# A nanobody against a helical patch of an ABM domain

A proline set within a helix was the landmark of this site, with glutamates on one side of it, an arginine on the other and small hydrophobic residues close by. It belonged to the target, an ABM domain-containing protein from the Sinorhizobium/Ensifer group. The binder was a nanobody (VHH) of 123 residues.

Target sequence: MSEIERAASQPLYRVNKFAVPPEARDEFLDLVAKTFAVVRSQEGYVREWILEQNAGPGVFNFVTMIEFASEEVAPRIVSALAALDRELRLDREAMMGRLNIRTDFGSYKRLESLV

Starting binder sequence: QVQLQESGGGLVQPGGSLRLSCAASGFTVSNYLMNWVRQAPGEGREWVSSIFPRSGSTYYADSVKGRFTIARDNVKNTLYLLMDSLKSDDTAVYYCARARISWSKFKLIYDSWGQGTQVTVSS

The predicted pose of the binder on its target:
């Protein structure tokens, strides 16, 4: 119980990585902008990072990270994004496939300490 | 074996109030993420509100925040939606639903639904 209660009170991080071809850049960033406009309006949003690769051999040239106050905001966030996708008539998986964008999506918790 | 049964819908004038109930059997409501979801004619389903297991933290869609209240009664094993200041846009079938969060897909997975109760707000 106490580990679950701690998890509920800890920040939740969504980290999404994208390998975006040059020709898909504008359409991809347009979707990112619309997505983050919705996310920022939600209670429990804390901050975000939208990063573009500047150098190195890494596969992913874009990374987005969002900090939420706790995992308990997830139903609201998930539902708001579903509503956006309905409005845009958007299937995100189909779009990523059409634009040849590779993805790696995850949810993370902060490590409290490293020994 | 898991069952959810909504009641309390009806016809109401704008500005009116209603209390929806959802009687649950086969599980304890306070142990699960419980939700209200609504569907207007010809529209997709719209998440309305959630109450979290154990903690009882509550969350609302922007369209209903400040007007609707989700609650549960653990003795009666019943979920409620108290609706105030009703508008014509609130006209829909309201469903009680049990869910889990799929962290790998970052989605709500609704594993049990009630039959729905009609709420109609007309002037």
């Amino acid at each position: 119980m106490s580990e679950i209660e701690r998890a509920a009170s800890q920040p939740l991080y969504r980290v999404n990585k994208f390998a975006v071809p040059p020709e898909a850049r504008d359409e991809f960033l347009d979707l990112v902008a619309k997505t983050f406009a919705v996310v920022r309006s939600q209670e429990g949003y804390v901050r975000e990072w939208i990063l573009e690769q500047n150098a190195g051999p890494g596969v992913f040239n874009f990374v987005t990270m969002i900090e939420f106050a706790s995992e308990e905001v997830a139903p609201r966030i998930v539902s708001a994004l579903a509503a956006l996708d309905r409005e845009l008539r958007l299937d995100r998986e189909a779009m990523m496939g059409r634009l040849n964008i590779r993805t790696d999506f995850g949810s993370y918790k902060r490590l409290e300490s490293l020994v | 074996q898991v069952q959810l049964q909504e009641s309390g819908g009806g016809l109401v004038q704008p500005g009116g109030s209603l209390r929806l109930s959802c009687a649950a059997s086969g599980f304890t409501v306070s142990n699960y993420l419980m939700n209200w979801v609504r569907q207007a004619p010809g529209e997709g389903r719209e998440w309305v509100s959630s109450i979290f297991p154990r903690s009882g933290s509550t969350y609302y869609a922007d369209s209903v925040k400040g007007r609707f209240t989700i609650a549960r009664d653990n003795v009666k094993n019943t979920l409620y939606l108290l609706m105030d200041s009703l508008k014509s846009d609130d006209t829909a079938v309201y469903y009680c639903a049990r869910a889990r969060i799929s962290w790998s897909k970052f989605k709500l997975i609704y594993d049990s639904w009630g039959q729905g109760t009609q709420v109609t707000v007309s002037s």

All structures and binding changes here were computed by a model, and none was measured. Numbering runs sequentially along each chain and follows no antibody scheme.

At the start, the binder's CDR2 loop lay against target Glu72 and Pro75, while CDR3 reached from the same helix to target strand residues Leu12 and Arg14. Each step mutated the working design, the best so far, and was compared with it.

## Step 1: L108F

Binder Leu108, in CDR3, rested on target Pro75. Consider L108F, which was predicted to worsen binding. The variant could not be placed reliably, so no contacts explained the loss, though the ring may have been too bulky. Leucine stayed.

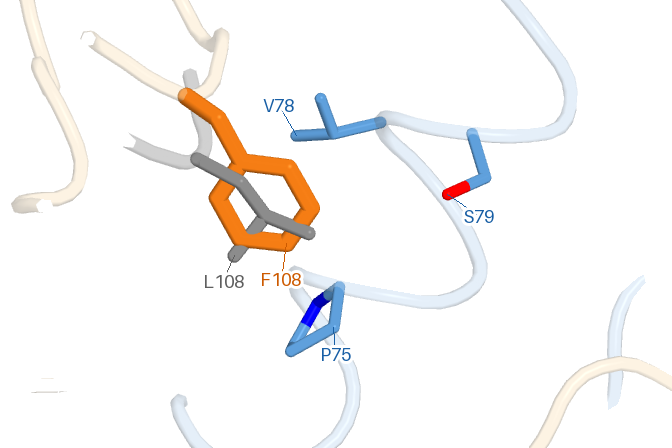
L108F, with the old side chain in gray, the new one in orange and target Pro75, Val78 and Ser79 in blue. The close-ups each come from a single predicted structure, whose polar contacts are dashed; the text goes by what most predictions agree on, which may be fewer bonds.

## Step 2: F52W

Binder Phe52, in CDR2, lay against target Glu72 and Pro75. Against the working design, F52W was predicted to leave binding about the same. Tryptophan kept those contacts, reached target Glu71 and hydrogen-bonded to Glu72, while binder Asp62 gained a salt bridge with target Arg76. The added contacts brought no clear benefit, and the mutation was set aside.

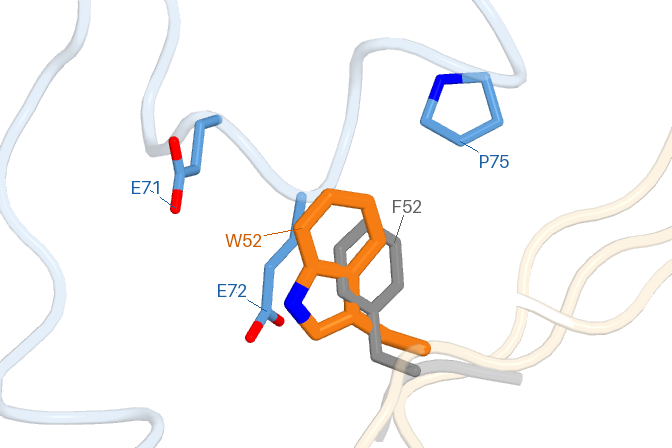
F52W beside target Glu71, Glu72 and Pro75.

## Step 3: W103R

Binder Trp103, in CDR3, covered target Leu12, Glu71 and Ala74. The W103R variant lost to the working design on predicted affinity. No dependable binding arrangement emerged. Arginine can pair with glutamate, but it probably could not replace a broad ring on this partly nonpolar surface. Tryptophan was retained.

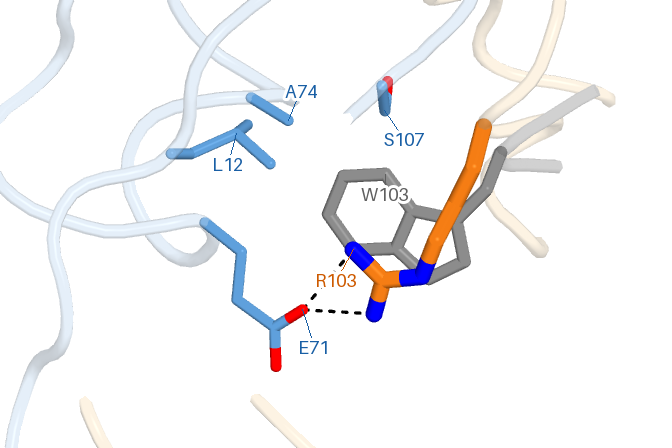
W103R with target Leu12, Glu71, Ala74 and Ser107.

## Step 4: F106W

Binder Phe106, also in CDR3, sat among target Arg14, Ala74, Ile77 and Val78. When it came to F106W, modelled binding got worse. The variant's position on the target was uncertain, but the space between helix and strand may have been too tight for a double ring. Phenylalanine stayed.

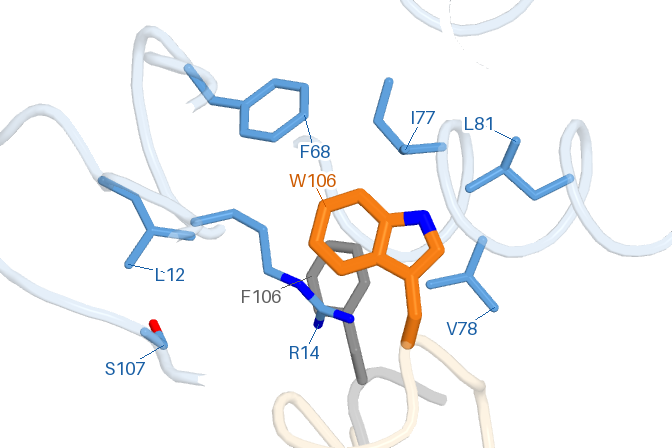
F106W among target Arg14, Phe68, Ile77, Val78 and Leu81.

## Step 5: W103Y

Binder Trp103 still spanned target Leu12, Glu71 and Ala74. Consider W103Y, which weakened computed binding. The model settled on no trustworthy complex. The loss suggested that being aromatic was not enough here and that tryptophan's size or shape mattered. The mutation was dropped.

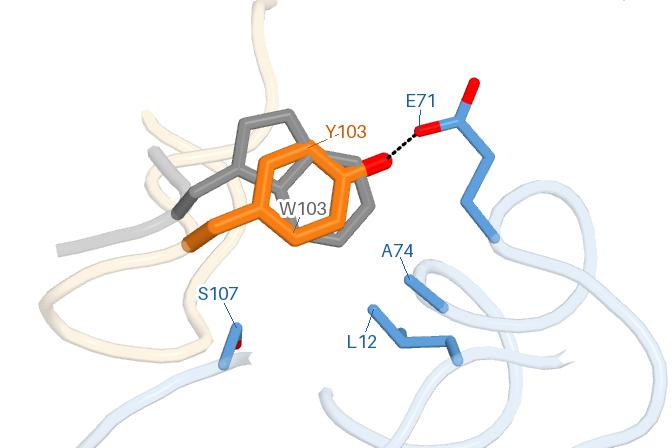
W103Y near target Leu12, Glu71, Ala74 and Ser107.

## Step 6: Y59N

Binder Tyr59, in CDR2, hydrogen-bonded to target Glu72 and leaned on both it and Val73. Y59N was predicted to make the nanobody a better binder. Asparagine bonded to the backbone of target Glu72 and lay against Arg76. Elsewhere, binder Ser57, Phe106 and Leu108 gained packing with target Glu72, Leu81 and Val78, respectively. The short amide probably let the binder settle more snugly on the helix. Y59N entered the working design.

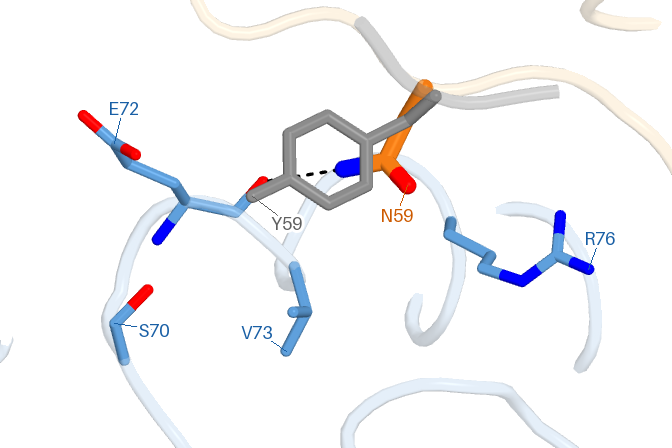
Y59N beside target Ser70, Glu72, Val73 and Arg76.

## Step 7: S57A and K107I

Binder Ser57, in CDR2, touched and hydrogen-bonded to target Glu72, while binder Lys107, in CDR3, only grazed target Val78. The variant with S57A and K107I won on predicted affinity. Ala57 still touched the glutamate without the hydrogen bond, Ile107 remained marginal, and binder Trp47 lost contact with target Pro75. These contacts did not explain the gain, and this step alone could not assign it to either mutation. Both were carried forward.

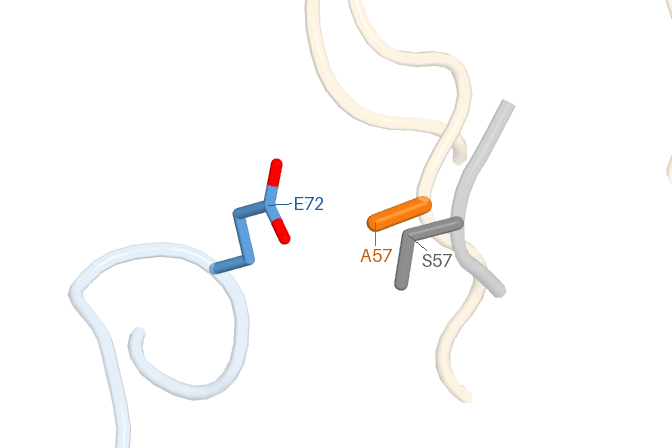
S57A next to target Glu72.

## Step 8: S50L and F106V

Binder Ser50, in CDR2, abutted target Pro75, and binder Phe106 now met target Arg14, Ile77, Val78 and Leu81. With S50L and F106V together, predicted binding got far worse. No reliable complex was found. Leucine may have crowded the proline, or valine may have left a gap, but the effects could not be separated. Neither was kept.

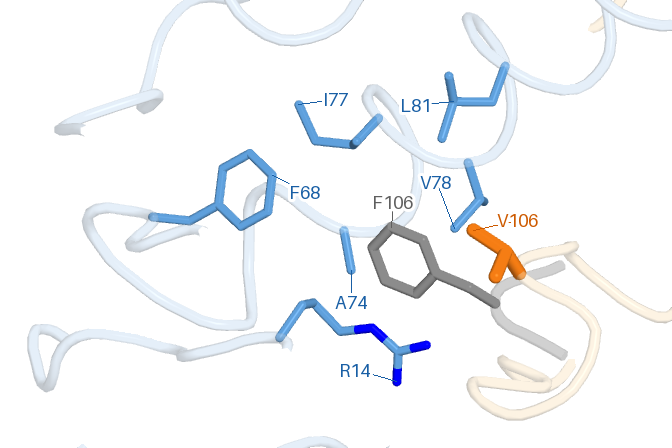
F106V, with the variant laid onto the earlier design's pose, among target Arg14, Ile77, Val78 and Leu81.

## Step 9: W103K

Besides covering target Leu12, Glu71 and Ala74, binder Trp103 now made a backbone hydrogen bond to target Arg14. Consider W103K, which lowered the expected affinity. Lysine had backbone hydrogen bonds to target Arg14 and Ser107 but none of the ring's packing. Binder Ile101 gained target Ala74, and binder Phe106 traded target Leu81 for Phe68 and Ala74. These adjustments apparently could not make up for the ring, so tryptophan stayed.

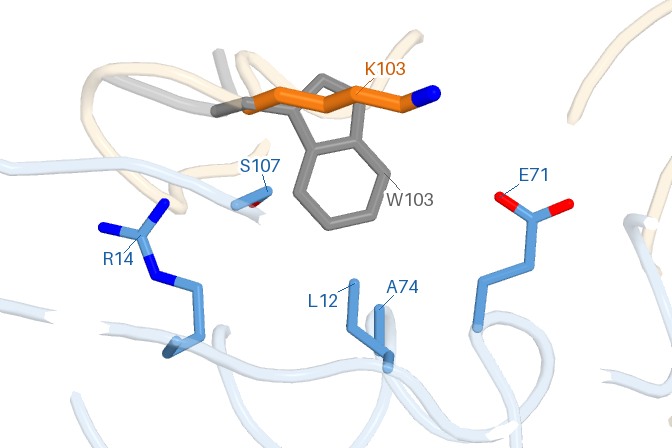
W103K with target Leu12, Arg14, Glu71, Ala74 and Ser107.

## Step 10: N59Y

Binder Asn59 bonded to the backbone of target Glu72, and by now it both touched and hydrogen-bonded to target Arg76. The reversal N59Y was predicted to leave a far poorer binder. Tyrosine kept the backbone bond but lay on target Glu72 and Val73, giving up Arg76. Binder Ala57 lost target Glu72, while binder Phe106 gained target Ala74. Losing the polar link to the arginine was a likely cause, and asparagine remained.

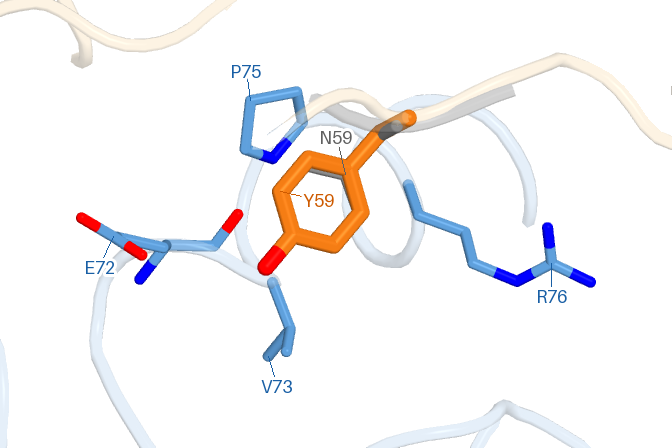
N59Y beside target Glu72, Val73, Pro75 and Arg76.

## Step 11: F52Q and W103L

Binder Phe52 now covered target Glu71, Glu72 and Pro75, and binder Trp103 covered target Leu12, Glu71 and Ala74. The variant with F52Q and W103L lost heavily on computed affinity. Gln52 held only target Glu72, touching it and bonding to its backbone. Leu103 had only backbone bonds to target Arg14 and Ser107, though binder Phe106 gained target Phe68. Removing both rings probably cost too much packing, with each mutation's share unknown. The pair was discarded.

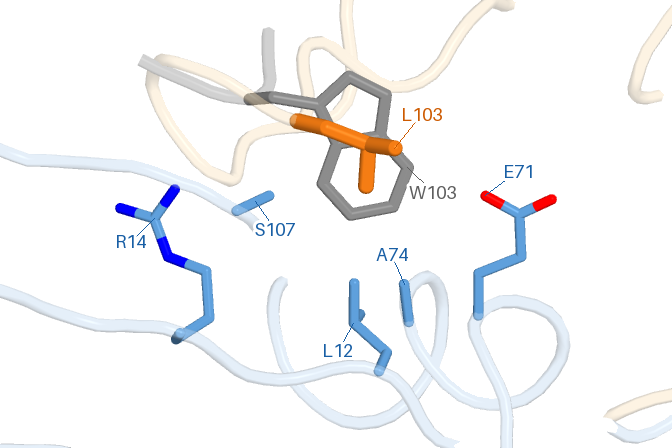
W103L near target Leu12, Arg14, Glu71, Ala74 and Ser107.

## Step 12: A57S

Binder Ala57 rested against target Glu72. When it came to A57S, modelled binding got worse. Serine restored the hydrogen bond to that glutamate and binder Trp47 regained target Pro75, but binder Asn59 lost its packing with target Arg76. This isolated reversal indicated that alanine helped in its own right, perhaps because the hydroxyl's bond did not repay the cost of shedding water. Alanine stayed.

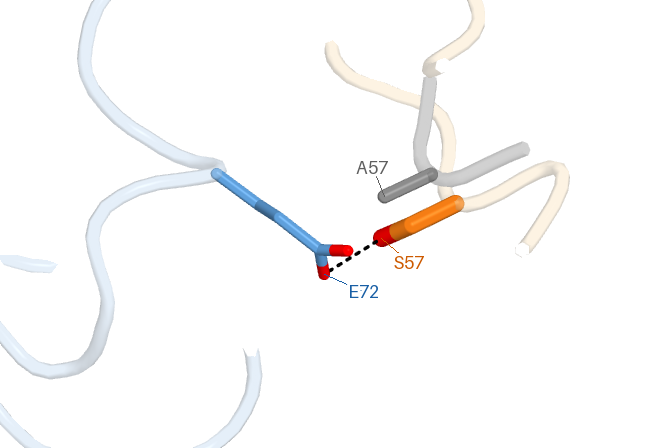
A57S next to target Glu72.

## Step 13: I107W

Binder Ile107 just brushed target Val78. Consider I107W, which sharply worsened predicted binding. Tryptophan made fuller contact with that valine, and binder Trp47 regained target Pro75. However, binder Ser55 lost its hydrogen bond to target Glu72, and binder Asn59 and Ile101 lost packing with target Arg76 and Pro75, respectively. Bulk at the edge may have shifted the whole binder. Isoleucine was retained.

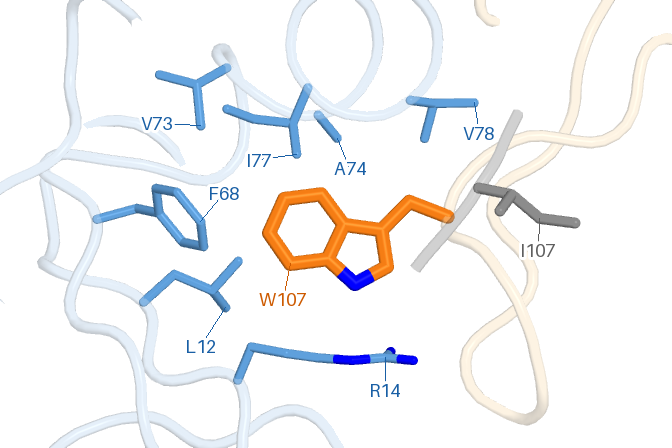
I107W, with the old binder laid onto the new pose, near target Arg14, Ala74, Ile77 and Val78.

## Step 14: W103D

Binder Trp103 still lay across target Leu12, Glu71 and Ala74. W103D was predicted to give a poorer binder than the working design. Aspartate kept only the backbone bond to target Arg14. Binder Ile101 and Phe106 gained target Ala74, and Phe106 lost target Leu81. Since both charges had fared badly here, the missing ring was the likeliest common cause. The mutation was rejected.

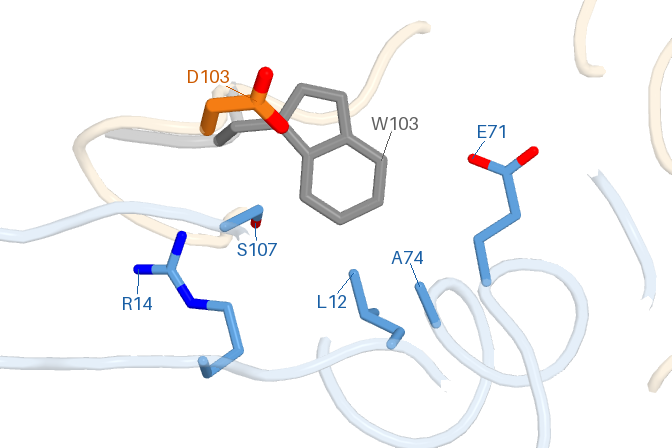
W103D with target Leu12, Arg14, Glu71, Ala74 and Ser107.

## Step 15: N59L

Binder Asn59 hydrogen-bonded to target Arg76 and the backbone of target Glu72. The N59L variant lost by a wide margin on predicted affinity. Leucine touched target Glu72, Val73, Pro75 and Arg76 but made neither bond. Binder Trp47 regained target Pro75, while binder Phe52, Ile101 and Phe106 lost target Glu71, Pro75 and Leu81, respectively. As leucine is close to asparagine in size, the amide's polarity probably mattered. Asparagine stayed.

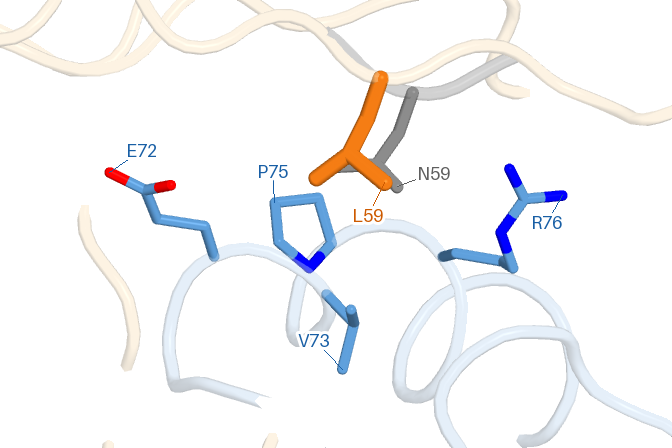
N59L beside target Glu72, Val73, Pro75 and Arg76.

## Step 16: I101Y

Binder Ile101, in CDR3, pressed against target Pro75. With I101Y, computed binding got far worse. The model could not seat the variant with confidence, so crowding of the helix by the larger ring was only a plausible explanation. The working design was unchanged.

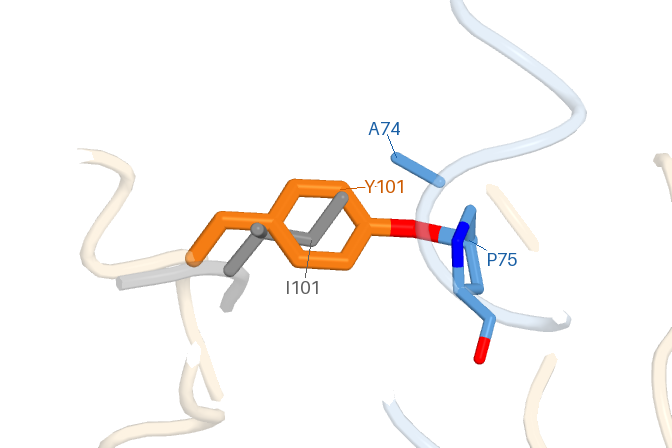
I101Y near target Ala74 and Pro75.

## Step 17: F52W

Binder Phe52 lay over target Glu71, Glu72 and Pro75. Consider F52W again, which this time was predicted to improve binding. Tryptophan touched the same residues, while binder Trp47 gained target Pro75 and binder Ile101 gained target Ala74. The mutation had tied in step 2, so the intervening changes, perhaps the smaller neighbours at binder positions 57 and 59, seemed to help the larger ring fit. It was kept.

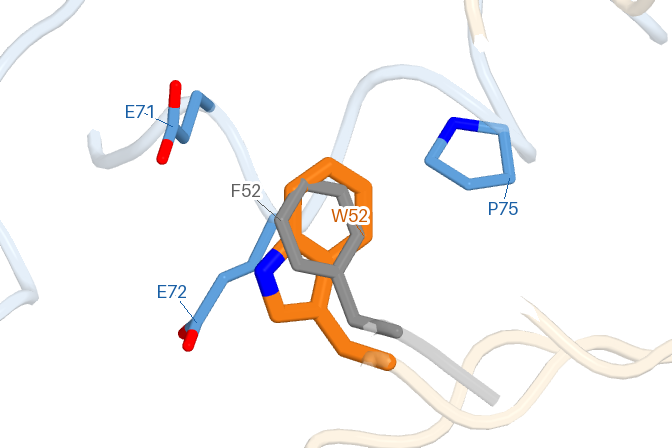
F52W against target Glu71, Glu72 and Pro75.

## The final design and what the target wanted

The best design carried F52W, S57A, Y59N and K107I. It was predicted to bind far better than the start, and its interface was modelled with confidence.

Final binder sequence: QVQLQESGGGLVQPGGSLRLSCAASGFTVSNYLMNWVRQAPGEGREWVSSIWPRSGATNYADSVKGRFTIARDNVKNTLYLLMDSLKSDDTAVYYCARARISWSKFILIYDSWGQGTQVTVSS

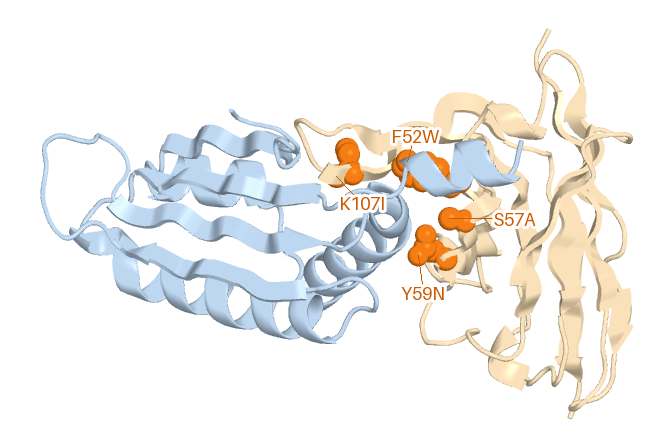
The whole final complex, with the target in pale blue, the binder in pale orange and the side chains that differ from the start as orange spheres.

The predictions favored a close, largely hydrophobic collar around target Pro75, formed by binder Leu33, Trp47, Ser50, Trp52, Ile101 and Leu108. Aliphatic side chains suited binder positions 101 and 108, and tryptophan suited 52 once the other mutations were present. Where the target's helix met its strands, they favored binder Trp103 over target Leu12, Glu71 and Ala74, and binder Phe106 against target Arg14, Ile77, Val78 and Leu81.

Along the charged side of the helix, the predictions preferred compact residues: alanine at binder position 57, and asparagine at 59 to link target Arg76 with the Glu72 backbone. Binder Ser55 bonded to target Glu72 and binder Lys65 paired with target Glu43, though neither was varied.

The predictions argued against replacing binder Trp103, putting larger rings at binder positions 101, 106, 107 or 108, and placing tyrosine or leucine at 59. An added contact or hydrogen bond did not by itself improve modelled binding, which seemed to depend on how well the rest of the interface stayed seated.